User: The target is the bacterial dual-specificity RNA pseudouridine synthase RluF: MTLSEPVRLSKRMAELGLCSRREADVYIENGWVRVNGTPAVLGQKVSPNDRIDLDKRAHQQQAQRVTILLNKPVGFVSGQPEKNYRAAAELISEANRWQGDHSRIDFQPQHLRGLAPAGRLDIDSVGLLVLTQDGRIAKQLIGEHSNSEKEYLVRVRGNLSEQGLALLNHGLSLDGEALRPAKVTWQNADQLRFILKQGKKRQIRRMCELVGLRVVGLKRVRIGRVRLGNLPEGQWRYLAPNERF

The starting binder is a nanobody: EVQLVESGGGVVQPGRSLRLSCAASGFTLWIYIMHWVRQAPGKGLEWIGNIFPGGSTDYNPSLKSLVTISRDDSTNTLYLQMNSLRAEDTAIYYCARIGGWGSEIRDIRALGYWGKGTLVTVSS

Co-folded model of the target and the binder:
């Protein structure tokens, strides 16, 4: 594509980092977008040199998007409910908010709309689950080119040889695909610490099975630079405005 | 402090039914998977079943037709309904919660919080 070819305004707004493509359509429809000073319309095409301005109301709406950190207990599904299991998002209520939440964000009912998990934890796993209204955070954490570290404490039973530990770090395959290198070390006598940059279905459990270990507890304690910390099980907090994954 | 207190045990005739209660305090019951486990005289622990936060239940296949687990979220109380009791059902019955971050839903070794138990004796 040459720099002179027009593209849809909504696509261009996303390329410039102004908002998501879906948000752009809403802002355009609301009359909150101007191209070279003129109110824009849905489906409009723009050139690279066109000036695109967002109304103050669009900026205000973006500033209200939240990201939530939950310490997910065992027994909740991360995404859409399956069978009779409840979704982890049901724990996101004012009553379950951690009193140690220092984000200074006031709880609002609209913070629950469009709140989607950015990553998953199995029903039998505990710990840090991210739920967000912000598609850019979702892309960072679970997008095709994501490189975010995820750290787990893994309680195990069985005997692990030096060769087995080396394989956990690198050399295993799942679903016919070689796994990316991991960082796996003993945390204490019955707990391993895993740092992964990928998340295949039940990956840690399947890796452990391949080396003769049975997982009896699995807790995610960090995603990128964000740690679970003292957040109690079943409670949640906002990601603070200055926090980054 | 997490506390679990079972009640409703006692002597009951074969063929009769009995409902056990487990009063939970120090935590919100419905957030956690709750379990019932029993121990017959001279025997090891036998898992009976559990109830998930959403209310779905899973049972030991050998007991599935004889037991029902339920709860009342307004009273923070777990229940075990047992029907058609036989002498082999004589046991101490415990309610339990997963301790910390256990991952094996049916593995009693992952249960970190236990009640003191209530004795059920099935005798004519």
């Amino acid at each position: 594509m040459t720099l002179s070819e027009p593209v849809r305004l909504s696509k261009r707004m996303a390329e410039l980092g102004l908002c998501s493509r879906r948000e752009a359509d809403v802002y355009i429809e609301n009359g909150w977008v101007r191209v070279n000073g003129t109110p824009a319309v849905l489906g409009q095409k723009v050139s690279p040199n066109d000036r695109i301005d967002l109304d103050k109301r669009a900026h205000q709406q973006q500033a209200q998007r939240v990201t939530i950190l939950l310490n997910k207990p065992v027994g909740f599904v991360s995404g859409q409910p399956e069978k009779n299991y409840r979704a982890a998002a049901e724990l996101i209520s004012e009553a379950n908010r951690w009193q140690g939440d220092h984000s200074r964000i006031d709880f609002q009912p609209q913070h629950l709309r469009g709140l989607a998990p950015a990553g998953r934890l199995d029903i039998d796993s505990v710990g840090l689950l991210v739920l967000t209204q912000d598609g850019r955070i979702a892309k960072q954490l679970i997008g095709e080119h994501s490189n975010s570290e995820k750290e787990y404490l893994v309680r195990v039973r069985g005997n692990l040889s030096e060769q087995g530990l080396a394989l956990l770090n690198h050399g295993l395959s799942l679903d016919g695909e070689a796994l990316r290198p991991a960082k796996v070390t003993w945390q204490n006598a019955d707990q391993l610490r895993f740092i992964l940059k990928q998340g295949k279905k039940r990956q840690i459990r399947r890796m452990c099975e391949l080396v003769g270990l049975r997982v009896v507890g699995l807790k995610r304690v960090r995603i990128g630079r964000v740690r679970l910390g003292n957040l109690p099980e079943g409670q949640w907090r906002y990601l603070a405005p200055n926090e980054r994954f | 402090e997490v506390q679990l207190v079972e009640s409703g045990g006692g002597v009951v005739q074969p063929g009769r039914s009995l409902r056990l209660s487990c009063a939970a305090s120090g935590f919100t019951l419905w957030i956690y998977i709750m379990h019932w486990v029993r121990q017959a005289p001279g025997k090891g622990l036998e898992w009976i079943g559990n109830i998930f936060p959403g209310g779905s239940t899973d049972y030991n296949p050998s007991l599935k037709s004889l037991v029902t687990i339920s709860r009342d979220d307004s009273t923070n109380t777990l229940y075990l309904q047992m029907n058609s009791l036989r002498a082999e059902d004589t046991a101490i019955y415990y309610c339990a919660r997963i301790g910390g971050w256990g991952s094996e839903i049916r593995d009693i070794r992952a249960l970190g919080y236990w009640g003191k138990g209530t004795l059920v004796t099935v005798s004519s």

Where do they meet?

Expert: The binder's CDR1 and CDR2 lie against target loops around P73 to F76 and N84 to R86. CDR3 reaches the target strands carrying L153 to R155 and V216 to K219. Numbering is sequential along each chain, not an antibody scheme. All structures and binding outcomes here are computed, and none has been measured.

User: Imagine the binder with only Y32K changed. How does its predicted affinity compare?

Expert: It is predicted to be higher. In CDR1, Y32 hydrogen-bonds to the target's E233, whereas lysine forms a salt bridge with it. A positive charge probably suits this acidic loop residue better. The variant becomes the parent sequence, on which the next round builds.

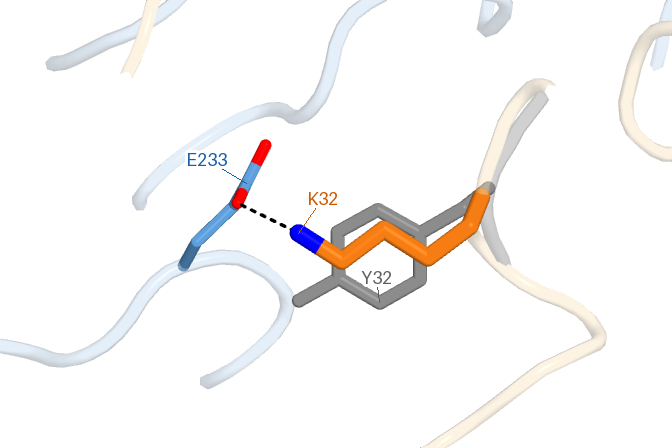
Y32K is shown beside target E233, with the old side chain gray, the new one orange and the target blue. The close-ups each come from a single predicted structure, whose polar contacts are dashed; some don't hold up in repeat predictions, and the text doesn't count them.

User: Is the variant with W101P and S103G tighter or looser?

Expert: Far looser, by prediction. In CDR3, W101 lies against target V126, L153 to R155, Q191 and G217 to K219, while S103 touches target D124 and hydrogen-bonds to the V216 backbone. The variant cannot be placed reliably. Losing the broad indole ring could explain this, but the two substitutions are not separated here.

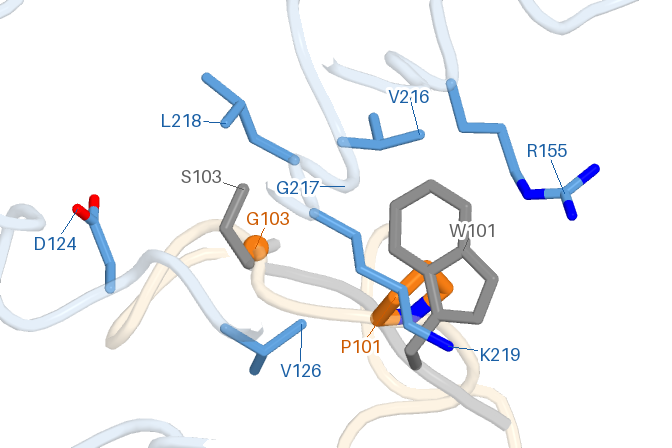
W101P and S103G appear with target D124, V126, R155 and V216 to K219.

User: Would you expect G100Y with G102Y to help engagement?

Expert: Yes, the pair is predicted to help. These CDR3 glycines make little contact. Y100 now hydrogen-bonds to target N71 and rests against V126, K219 and E233, while Y102 meets target R155. Elsewhere, binder S103 gains a hydrogen bond to the target's D124 backbone, and binder F52 and S56 lose touch with target I123 and Y85, respectively. The rings plausibly fill unused space, though neither can be credited alone. Both are carried forward.

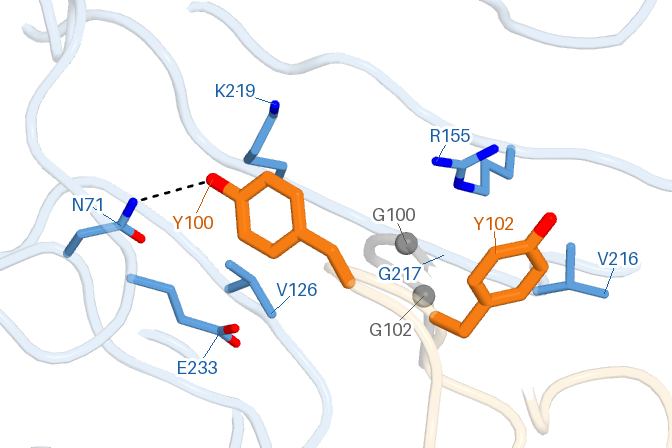
G100Y and G102Y appear with target residues including N71, V126, R155, K219 and E233.

User: Suppose S103L and R109L are added. How does the modelled affinity compare?

Expert: It is predicted to be far lower. Binder S103 hydrogen-bonds to target R205 and the backbones of D124 and V216, a polar setting that may suit leucine poorly. Replacing CDR3's R109 removes a positive charge near target R214, yet no dependable binding arrangement emerges.

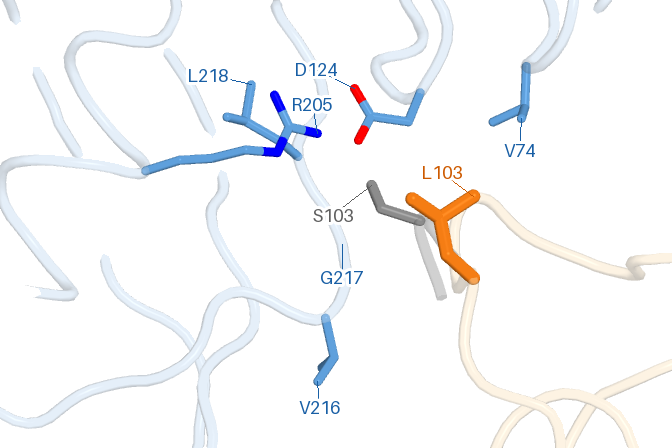
S103L is shown among target residues including D124, R205 and V216.

User: Does I108L make a tighter or a looser binder?

Expert: Neither, as predicted affinity roughly matches the parent sequence. At this CDR3 position, neither isoleucine nor leucine keeps contact with the target, so the change in branching probably matters little. I108 stays.

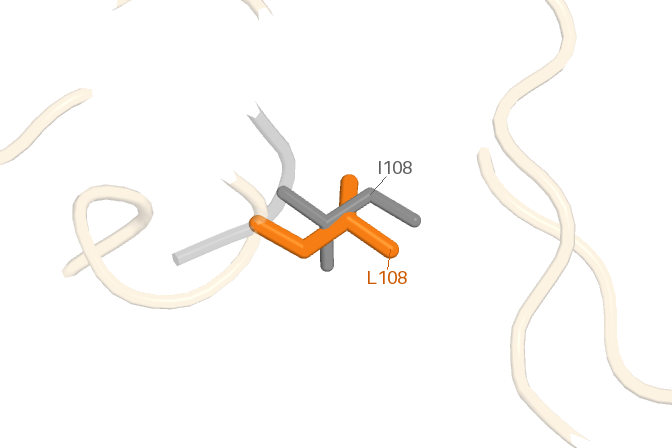
I108L is shown with no target residue close enough to draw.

User: Should S103L alone help?

Expert: No, it is predicted to hinder binding severely. The complex becomes uncertain even with binder R109 intact, so S103L suffices for a large loss. Leucine's side chain cannot hydrogen-bond, which probably leaves it mismatched with target R205 and the nearby backbone.

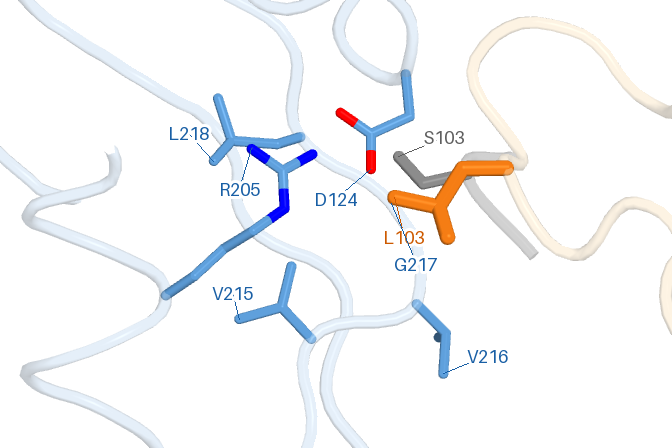
S103L appears with target D124, R205 and V215 to L218.

User: Picture P53T, I105E and R109Y together. What happens to predicted affinity?

Expert: The computed affinity falls sharply. In the parent sequence, CDR2's P53 nestles against target G75 and F76, while CDR3's I105 grazes target V74 and R109 sits near target R214. With no trustworthy placement for the variant, the contacts cannot identify which substitution is responsible.

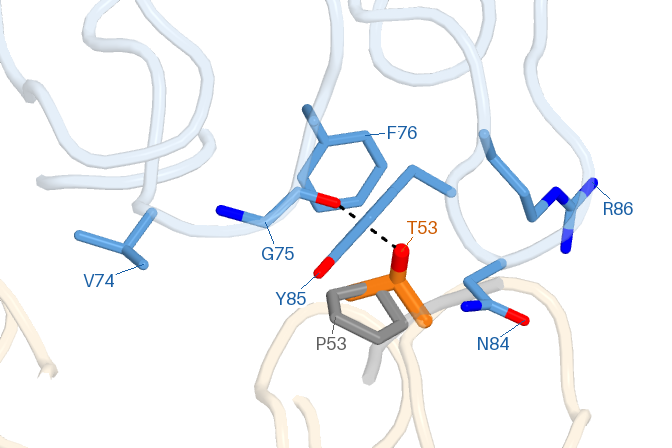
P53T is shown near target V74 to F76 and N84 to R86.

User: Is W101S tighter or looser than the parent sequence?

Expert: Much looser, according to the prediction. Serine is too small to cover the surface that tryptophan spans across target V126 and the strands, and the variant has no clear docking position. This single substitution isolates W101 and suggests that its ring anchors CDR3.

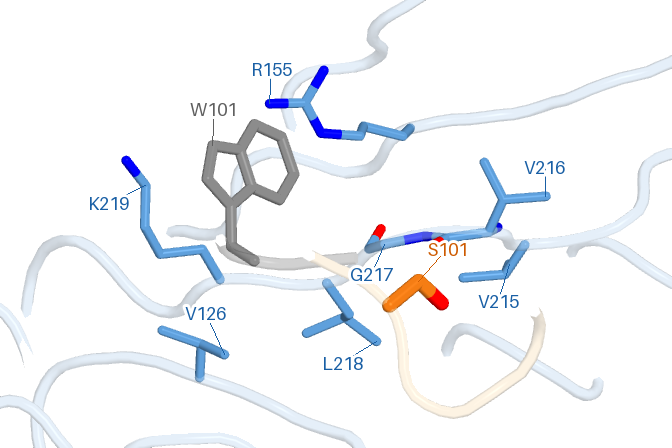
W101S is overlaid on the earlier design's pose, beside target V126, R155 and V215 to K219.

User: Would Y102D with S103H help engagement?

Expert: No, a large loss is predicted. The pair removes the ring lying against target R155 and puts a rigid imidazole into serine's hydrogen-bonding site by target D124, R205 and V216. Either could be costly, and the new geometry is too uncertain to tell.

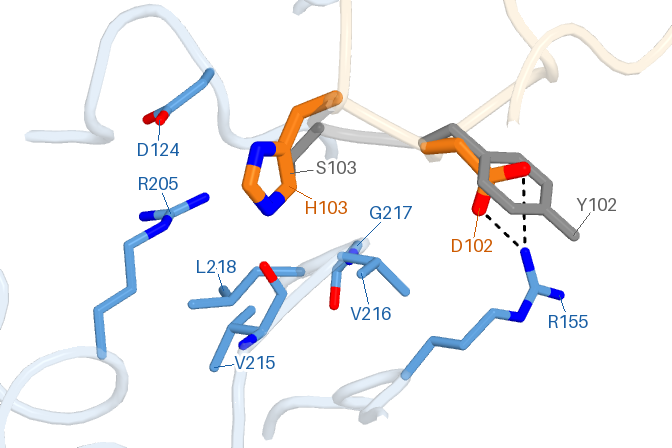
Y102D and S103H appear with target residues including D124, R155, R205 and V216.

User: If only I33Y differs, how does the computed affinity compare?

Expert: It is predicted to rise. In CDR1, I33 touches target V74, while tyrosine covers both V74 and G75, perhaps because a flat ring fits well over a glycine-containing loop. Binder S56 also gains a hydrogen bond to target N84. Y33 joins the parent sequence.

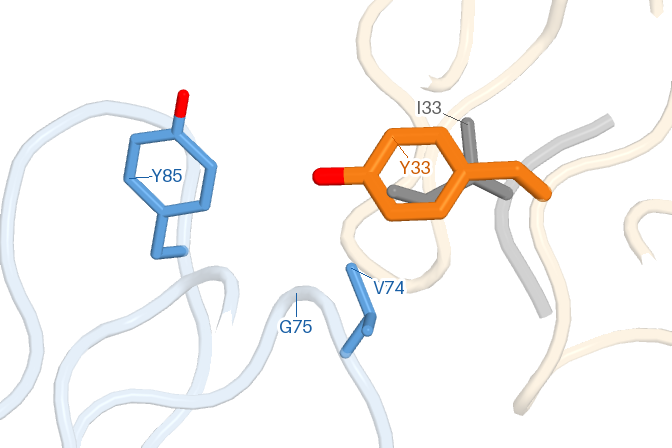
I33Y is shown with target V74, G75 and Y85.

User: Do I31V and E104D tighten or loosen binding?

Expert: They loosen it greatly in the prediction. In CDR1, I31 touches target F76, whereas valine meets L91. In CDR3, D104 keeps glutamate's salt bridge to target R214 but loses its contact with V216. Hydrogen bonds from binder S56 to target N84 and binder Y102 to target R155 disappear, although the binder's Y100 backbone gains one to R155. The shorter side chains may shift how the binder sits, but neither can be blamed alone.

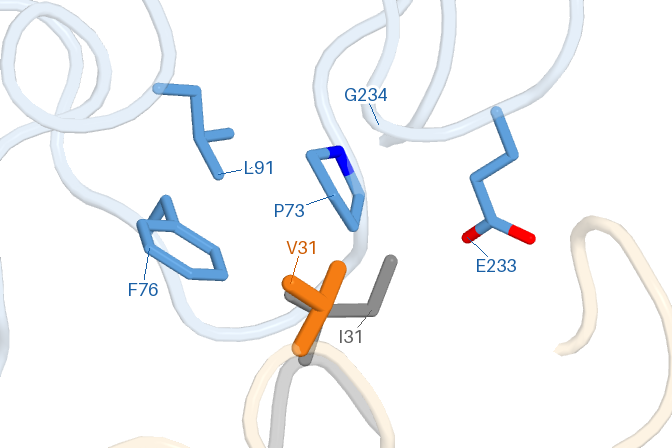
I31V appears with target P73, F76, L91, E233 and G234.

User: Would you expect T28R to help?

Expert: No, predicted engagement seems unaffected. Neither threonine nor the longer, charged arginine finds a lasting target partner from this CDR1 position. T28 stays.

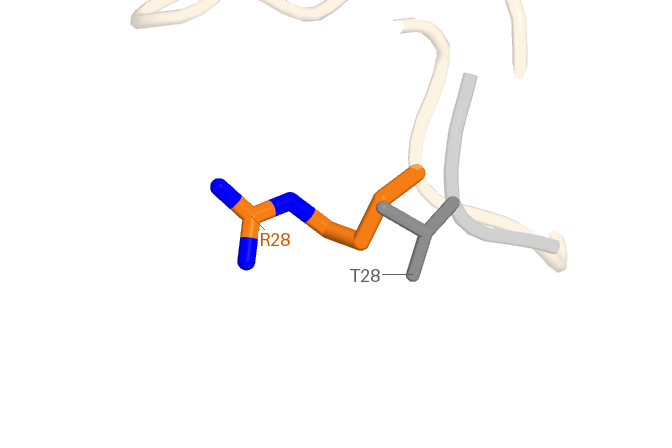
T28R is shown without target residues, as none lies near enough.

User: Imagine Y100W together with S103Q. Where does predicted affinity land?

Expert: It is computed to be far below the parent sequence. Tryptophan lacks the hydroxyl with which Y100 probably bonds to target N71, and glutamine lengthens the side chain beside target D124 and R205. No reliable complex emerges, so their separate effects are unresolved.

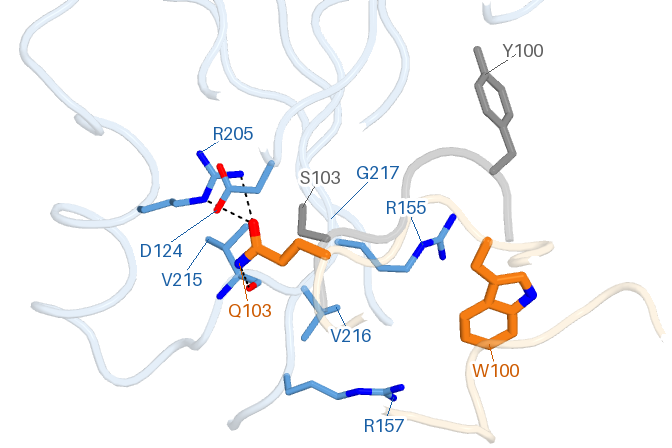
Y100W and S103Q appear with target residues including D124, R155, R205 and V216.

User: Is the S56T variant tighter or looser?

Expert: Looser, as modelled. In CDR2, both serine and threonine touch target N84 and hydrogen-bond to it. The contacts do not explain the cost of the extra methyl group, and S56 stays.

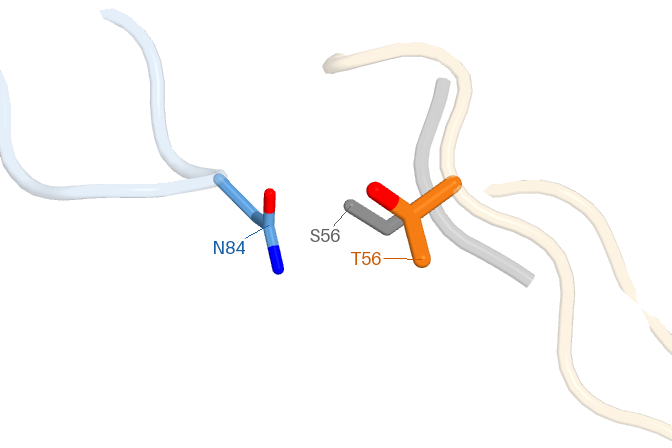
S56T is shown beside target N84.

User: Would I98K, S103Q and I105H together help engagement?

Expert: Yes, this CDR3 combination is expected to help. Q103 keeps serine's contact with target D124 and its hydrogen bonds to R205 and the V216 backbone. It trades a hydrogen bond to the target's D124 backbone for one to the V215 backbone, and leans against V215 and V216. Binder position 98 has no stable contact before or after, and H105 loses isoleucine's faint touch on target V74.

Elsewhere, binder I31 gains contact with target P73, binder E104 loses its R214 salt bridge and V216 contact, and binder R109 no longer sits near target R214. Glutamine's polar reach may contribute, but S103Q also appears in the much poorer Y100W variant, so the gain belongs to the combination. All three are carried forward.

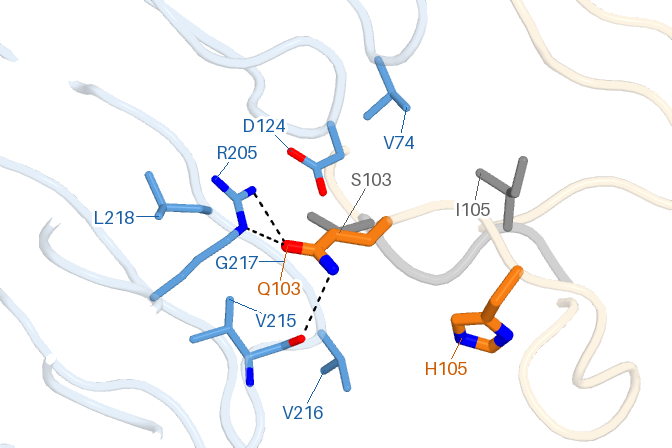
S103Q and I105H appear with target V74, D124, R205 and V215 to L218.

User: With only Y102D changed, how does the modelled affinity compare?

Expert: It is predicted to be far lower. Binder Y102 lies along target R155 and hydrogen-bonds to it, while the aspartate variant cannot be positioned with confidence. An acid might seem a natural partner for arginine, but tyrosine's reach and flat surface apparently matter more. Y102 stays.

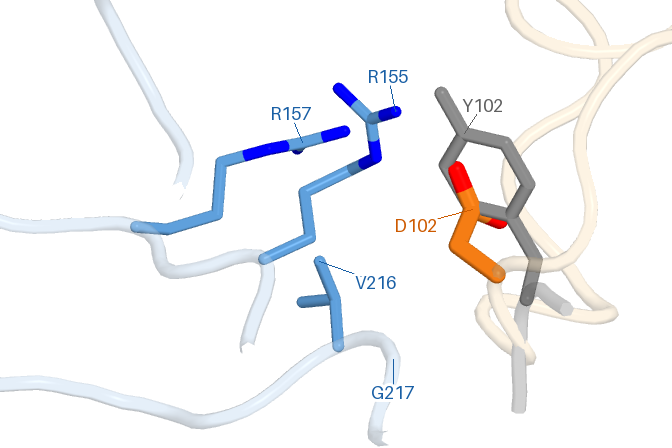
Y102D is shown with target R155, R157, V216 and G217.

User: Which design comes out best overall?

Expert: It carries Y32K, I33Y, I98K, G100Y, G102Y, S103Q and I105H. Its interface is confidently modelled, and it is predicted to bind far better than the starting design.

Its sequence is: EVQLVESGGGVVQPGRSLRLSCAASGFTLWIKYMHWVRQAPGKGLEWIGNIFPGGSTDYNPSLKSLVTISRDDSTNTLYLQMNSLRAEDTAIYYCARKGYWYQEHRDIRALGYWGKGTLVTVSS

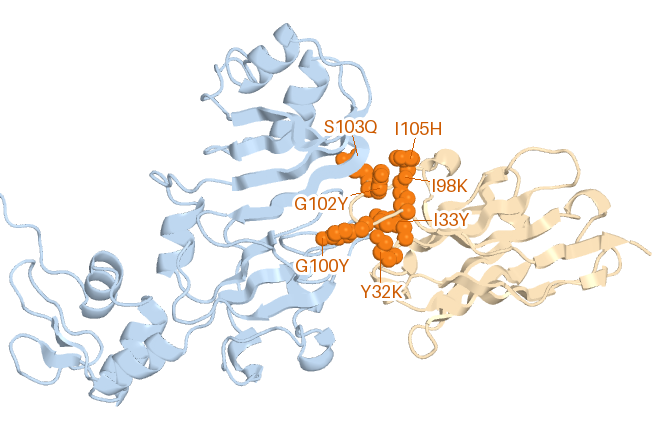
The whole final complex shows the target in pale blue, the binder in pale orange and the substituted side chains as orange spheres.

User: What does this target want from a binder?

Expert: The predictions favor an aromatic stretch in CDR3, with W101 across the target strands, Y100 reaching target N71 and Y102 along target R155. Binder position 103 appears to suit a hydrogen-bonding side chain near target R205, either serine or, alongside K98 and H105, glutamine. In CDR1, they favor a positive K32 opposite target E233 and an aromatic Y33 over target V74 and G75. Binder W30, I31, F52 and P53 supply largely nonpolar contact around target F76 and Y85, though their individual contributions are not isolated.

They disfavor serine at binder position 101, aspartate at 102, leucine at 103 and threonine at 56, as well as shortening I31 and E104 together. The substitutions tried at 28 and 108, which lack steady target contact, make little predicted difference.